Researcher: The target is a bacterial VapC toxin family PIN domain ribonuclease: MTENTFVDTNIFVYFRDSADESKQTIASECLSKLWENKTGYISTQVLNEYFVTVTKKIRIPLSTSDAWSDIEELEKWNPVNMNFDLLKTAYQAISTYSLSWWDALIIAAANVCGCKSILSEDFSTEKDYFGIKVINPFVS

The starting nanobody, numbered sequentially along its chain, is: DVQLQESGGGLVQAGGSLRLSCAASGSISRMVLLGWWRQAPGKEREFVARIFNSGGAALADSVKGRFTISIDSAENTLALQMNRLKPEDTAVYYCFAENFPEYWGQGTQVTVSS

A model of the two together, with the target as the first chain:
């Protein structure tokens, strides 16, 4: 994957969580390519959602110290900080599309990073937001 | 940062065995995926074996039945047992670990003489 791609939280969770080895394998392949090509992008919202999900929602939760160690490694992806300009962009997105607020924030972050794609399993049903394509790597 | 160091390479005759080991500066139990790749002269790096820390292992078709990948959590090492070695197994073998960044070792030379 050679184009700039924003990575939604669920991809990182599938990579960490061994509950579904098939999705873990697919997530690993996607993340490896984005890391090697330096084309993967995330935001501090992704870090927050990841921490909550892996400590409270997955079947075998991580300890908070293990989750924090994961956050420290995810910081090496240079996450974009959520700021008021991103909130403005997210507001414009919900004015144009049928999006949840949280998905609109993902669109805003992807836009600021210059991403052409978003990798996500459970993003909103539209395929294109402001020219940014949503790709579910788990479906054929 | 995690640093990986391979050992156990060397020269062996065809049909022989070697055991490669990879030591990590941080806990490998926190890595999601560990593995081995190799690079023969003039060729691209190729997949050899990987293991999820949860236990799921996969090997390249060319080494199935001959190589075994394992994790020793007590020793904090990843191992590759290589049996019935062939001259075409000659390569530099790299230890690999993935969490969100990727970590690679420096490589260890394996040479199989005919």

Modeller: All the structures and binding outcomes here are computed predictions, with no experimental measurement behind them.

Researcher: The first candidate carries F52Y+S54R, both in the binder's CDR2. How does it compare with the starting design as the reference?

Modeller: Phe52 rests against the target's Glu21, Gln24 and Thr25, while Ser54 only grazes its Ser18 and Gln24. The candidate comes out far behind in the prediction. It has no reliable bound pose, so its contacts are unknown. The added hydroxyl or the long arginine may be hard to accommodate, but their effects cannot be separated.

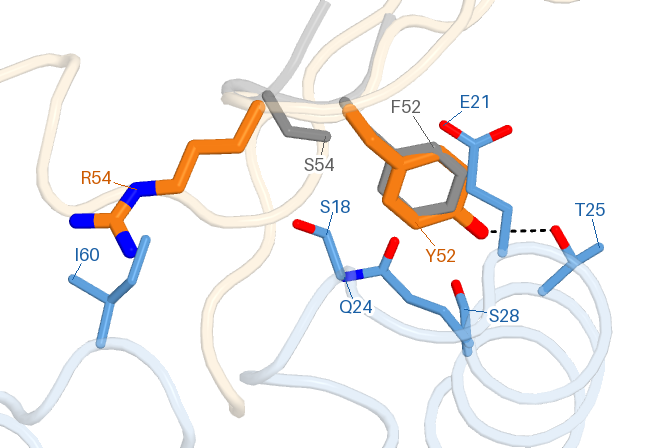
F52Y+S54R beside target Ser18, Glu21, Gln24 and Thr25, with old side chains in gray, new ones in orange and target residues in blue. The close-ups each come from a single predicted structure, whose polar contacts are dashed; some don't hold up in repeat predictions, and the text doesn't count them.

Researcher: What about N99K in CDR3?

Modeller: The binder's Asn99 hydrogen-bonds to target Arg16, Asp70 and Glu73. Lysine here is predicted to diminish binding, and the nanobody's placement becomes uncertain. The acidic neighbours might seem to invite a positive charge, but Arg16 is close too. A short, neutral amide that both donates and accepts hydrogen bonds probably suits this mixed patch better.

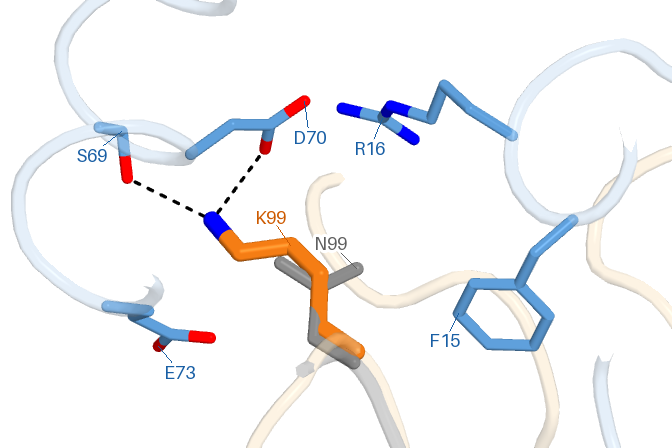
N99K with target Arg16, Asp70 and Glu73.

Researcher: And serine at that position, as part of N99S+P101D?

Modeller: Along with Asn99 and its hydrogen bonds, this replaces Pro101, which sits against target Trp35, Glu73 and Lys76. The pair is predicted to destabilize the complex. No dependable structure emerges to show why. Serine may be too short to reach the same partners, while aspartate would loosen the loop and could bring a negative charge near Glu73.

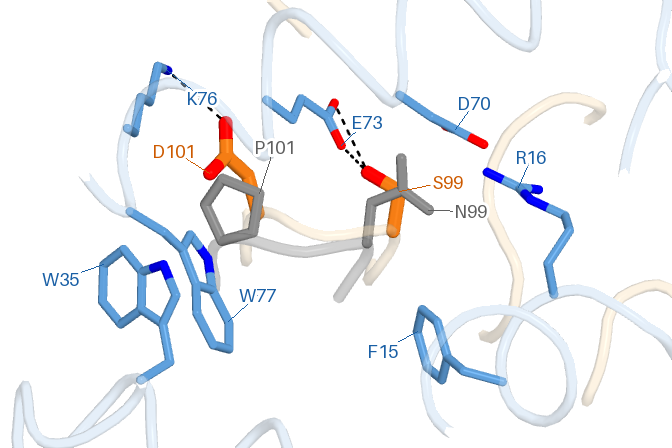
N99S+P101D among target Arg16, Trp35, Asp70, Glu73 and Lys76.

Researcher: Back in CDR2, what does F52L do alone?

Modeller: It removes the ring lying across target Glu21, Gln24 and Thr25, and is predicted to diminish binding sharply. The new contacts cannot be read with confidence, but this time the loss belongs to position 52 alone. Leucine is also hydrophobic, so I infer that shape matters: a flat ring may cover the carbon portions of those polar side chains better than a branched chain does.

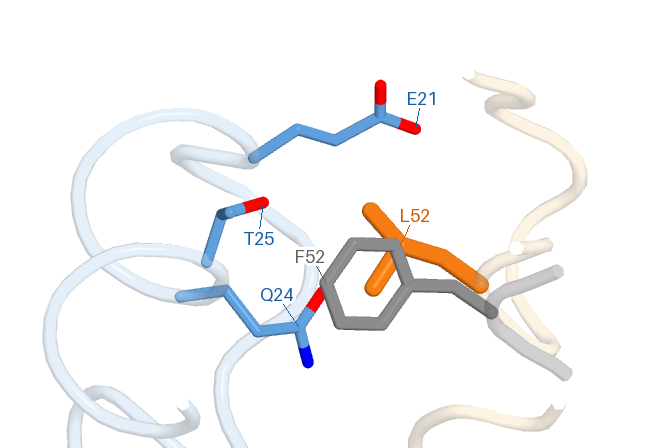
F52L next to target Glu21, Gln24 and Thr25.

Researcher: How does M31K in CDR1 fare?

Modeller: The binder's Met31 makes only glancing contact with target Glu73. In the prediction, the lysine candidate comes out far behind, without a trustworthy pose. So slight a contact does not explain so large a loss. Methionine may help support the binder's own loop, though that is conjecture.

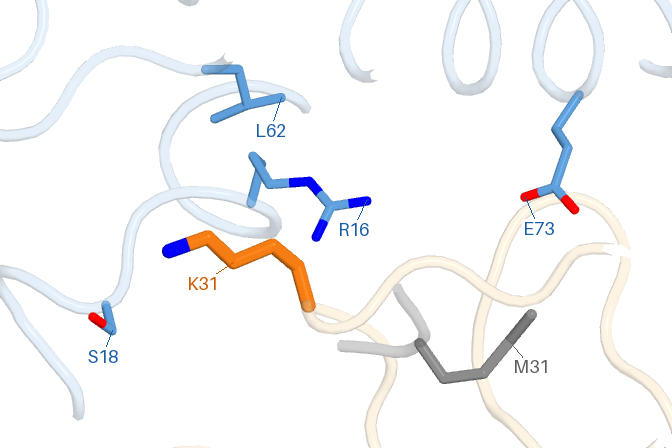
M31K laid onto the reference's pose, with target Arg16, Ser18, Leu62 and Glu73.

Researcher: What happens next door with R30S?

Modeller: The binder's Arg30 forms a salt bridge with target Asp70, leans on Ser69 and makes a backbone hydrogen bond to Arg16, whose positive charge lies close to its own. Predicted binding is essentially unchanged with serine, so the reference stays. The backbone bond survives, but the side-chain contacts go, as does packing of binder Phe52 against target Thr25 and binder Glu102 against target Ser32. Relief from charge repulsion may offset those losses.

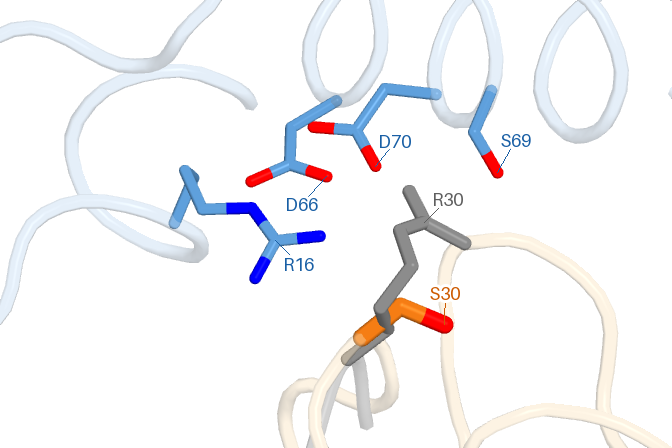
R30S with target Arg16, Asp66, Ser69 and Asp70.

Researcher: What is the prediction for F100L+P101R in CDR3?

Modeller: Phe100 nestles among target Phe12, Phe15, Tyr50, Asp70, Glu73 and Leu74, with a backbone hydrogen bond to Trp77. Pro101 lies against target Trp35, Glu73 and Lys76. Replacing both is predicted to destabilize the complex severely, and the binding geometry is left unresolved. Leucine might underfill the largely aromatic pocket, and arginine might crowd the site or repel Lys76. Either or both could be responsible.

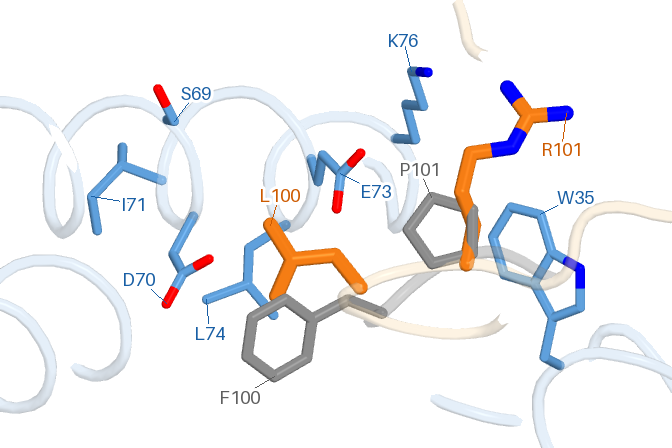
F100L+P101R laid onto the reference's pose, with target Trp35, Asp70, Glu73, Leu74 and Lys76.

Researcher: And F52T+P101Y, which spans CDR2 and CDR3?

Modeller: Phe52 covers the target's Glu21, Gln24 and Thr25, and Pro101 meets its Trp35, Glu73 and Lys76. This combination is predicted to diminish binding greatly, and it yields no credible pose. Losing the ring at 52 is a plausible cause, given F52L, so the result says little about tyrosine at 101 by itself.

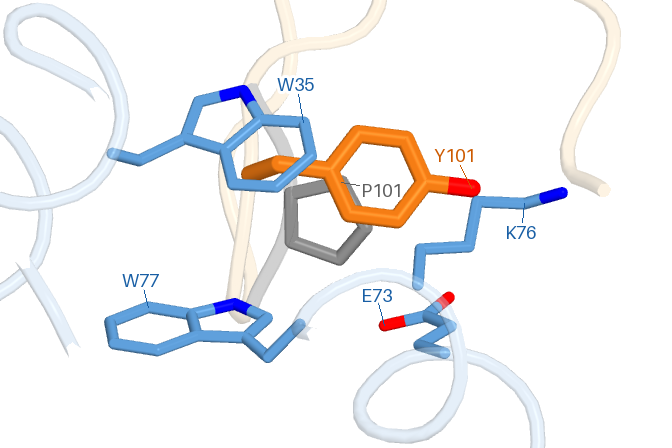
P101Y beside target Trp35, Glu73, Lys76 and Trp77.

Researcher: How does R30K compare?

Modeller: The reference still has Arg30, paired with target Asp70 and close to Ser69 and Arg16. Lysine comes out ahead in the prediction, and this candidate becomes the reference. Lys30 keeps the backbone bond to Arg16 and forms its salt bridge with target Asp66 instead. Elsewhere, binder Arg50 gains a hydrogen bond to target Thr25, while binder Asn99 loses its bond to Asp70. Lysine may ease the repulsion from Arg16 while retaining an acidic partner, which serine cannot do.

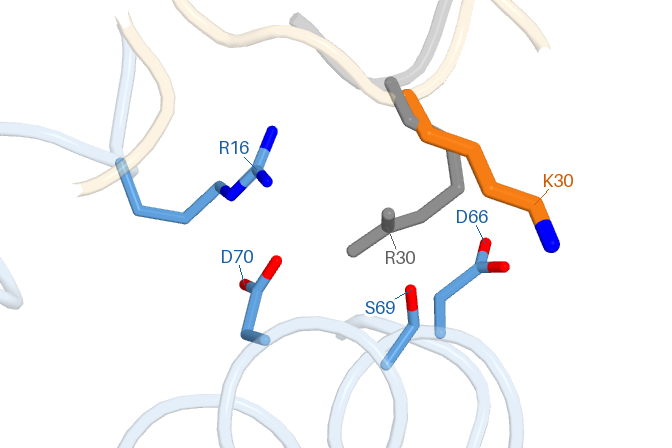
R30K among target Arg16, Asp66, Ser69 and Asp70.

Researcher: With Lys30 in place, what does E98D+Y103N do?

Modeller: In CDR3, Glu98 touches target Phe15 and hydrogen-bonds to Ser28, and Tyr103 hydrogen-bonds to target Glu73 and Lys76. Together the substitutions are predicted to destabilize the complex badly. The modelled pose is too uncertain to interpret. Both replacements are polar but shorter, so lost reach is a reasonable guess, though neither can be singled out.

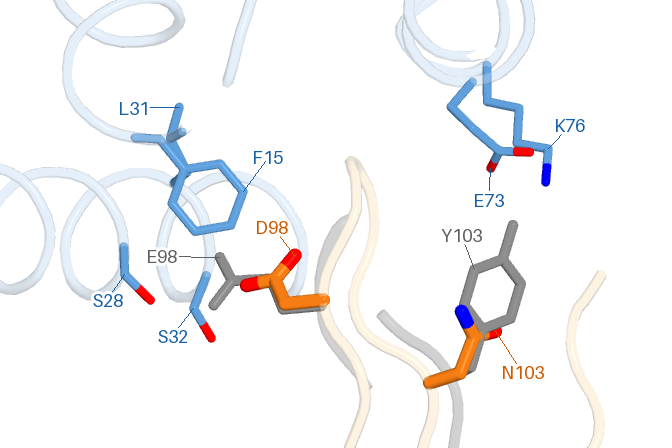
E98D+Y103N with target Phe15, Ser28, Glu73 and Lys76.

Researcher: What about E102L in the same loop?

Modeller: The binder's Glu102 hydrogen-bonds to target Ser32 and lies against Trp35 and Glu36, putting negative charges side by side. Leucine is predicted to boost binding substantially, and joins Lys30 in the reference. Leu102 sits against Trp35 and Glu36 and makes a backbone hydrogen bond to Trp35. The binder's framework Trp104 gains a hydrogen bond to Glu36, while its Glu98 loses the one to target Ser28. The likely benefit is that repulsion from Glu36 disappears and the Trp35 ring gets a nonpolar neighbour.

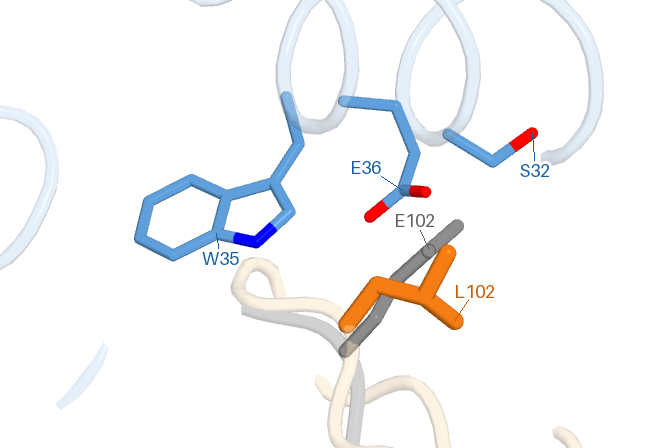
E102L next to target Ser32, Trp35 and Glu36.

Researcher: And if that leucine becomes methionine, L102M?

Modeller: Leu102 contacts target Trp35 and Glu36, with that backbone bond to Trp35. Methionine comes out about level in the prediction, so leucine stays. Met102 touches both residues and also target Ser32, though without the backbone bond, and binder Glu98 gains contact with target Ser28. This suggests that being uncharged and hydrophobic matters more here than exact shape.

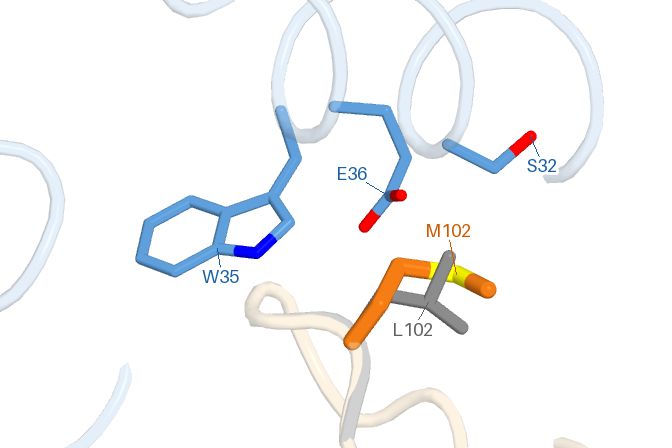
L102M with target Ser32, Trp35 and Glu36.

Researcher: What does G56A do in CDR2?

Modeller: The binder's Gly56 just brushes target Glu21. Alanine makes no appreciable difference to predicted binding and is not carried forward. Ala56 now rests against Glu21, but binder Phe52 loses its contact with that residue, so one contact may simply replace another.

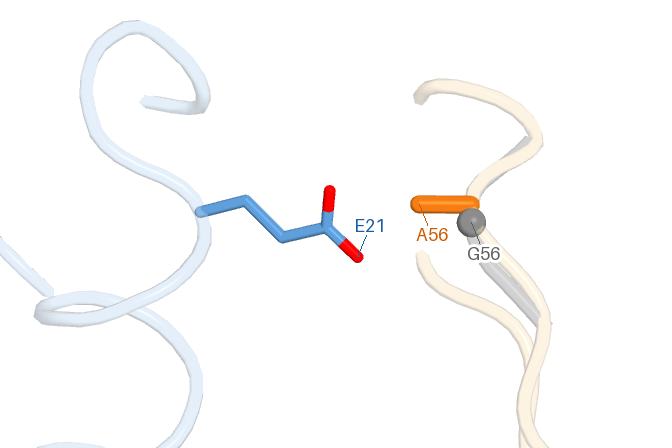
G56A beside target Glu21.

Researcher: How about E98W in CDR3?

Modeller: In the current reference, Glu98 lies against target Phe15 and Ser32 and hydrogen-bonds to the Ser32 backbone. The prediction puts tryptophan far behind. Trp98 spreads over target Phe15, Leu31, Ser32 and Trp35, but the bond to Ser32 is gone. So are the hydrogen bonds from binder Leu102 to target Trp35 and from binder Trp104 to target Glu36. The bulky ring probably gains its packing at the expense of the neighbouring residues' fit.

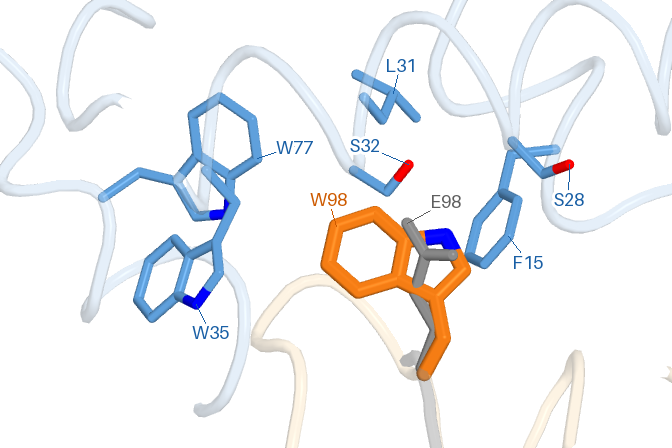
E98W among target Phe15, Leu31, Ser32 and Trp35.

Researcher: What happens with K30R+L33V in CDR1?

Modeller: In this reference, Lys30 shows only its backbone hydrogen bond to target Arg16, without the earlier salt bridge, and Leu33 scarcely reaches target Ser28. The pair is predicted to stabilize the complex, and both are kept. Arg30 retains the backbone bond, forms salt bridges with target Asp66 and Asp70 and hydrogen-bonds to the Asp66 backbone, although its charge is again near Arg16. Val33 lightly touches target Phe15 and Ser28, and binder Glu98 regains its hydrogen bond to Ser28. Since lysine is favored over arginine in the starting design, the preference at 30 may depend on its surroundings, or valine may supply the gain. Neither substitution can take the credit alone.

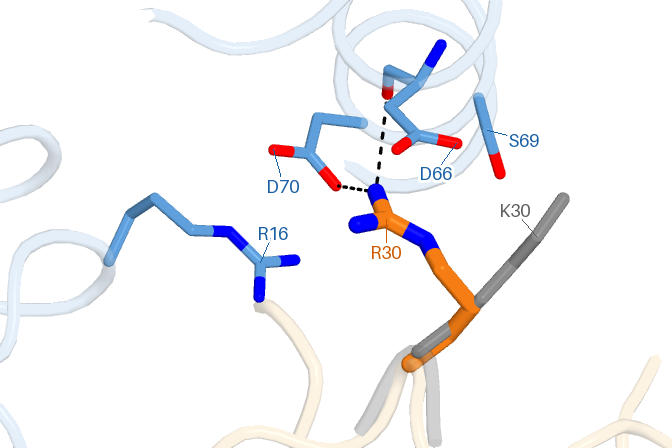
K30R with target Arg16, Asp66, Ser69 and Asp70.

Researcher: Which design is best overall?

Modeller: That candidate, which comes out far ahead of the start in the prediction: DVQLQESGGGLVQAGGSLRLSCAASGSISRMVVLGWWRQAPGKEREFVARIFNSGGAALADSVKGRFTISIDSAENTLALQMNRLKPEDTAVYYCFAENFPLYWGQGTQVTVSS

Position 30 is back to arginine, so the net change is L33V+E102L. Its interface is modelled with confidence.

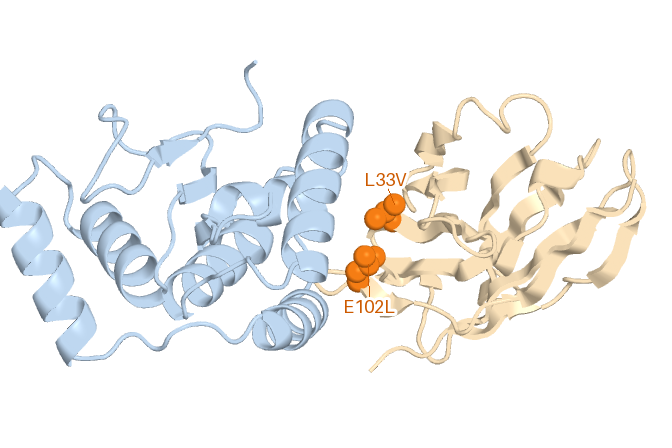
The whole final complex, with the target in pale blue, the binder in pale orange and the L33V+E102L side chains as orange spheres.

Researcher: So what does this target want from a binder?

Modeller: The predictions favor an interface centred on CDR3, with Phe100 in the pocket lined by target Phe12, Phe15, Tyr50 and Leu74, and Pro101 against target Trp35. The clearest gain comes from an uncharged, hydrophobic side chain at 102, leucine or methionine, beside target Trp35 and Glu36. Around that core they favor keeping the binder's polar links: Glu98 to target Ser28 and Ser32, Asn99 to Arg16, and Tyr103 to Glu73 and Lys76. From the framework, Asp1 pairs with target Lys76 and Trp104 with Glu36.

In the other loops, the favored design keeps phenylalanine at 52 over target Glu21, Gln24 and Thr25, and Val32 against target Phe15 and Arg16. Position 30 is more tolerant, with a positive side chain able to reach target Asp66 or Asp70, and the best design combines arginine there with valine at 33.

The predictions argue against glutamate at 102, lysine at 31 or 99, tryptophan at 98 and leucine at 52. They also discourage replacing Phe100, Pro101 or Tyr103, though that evidence comes only from paired substitutions.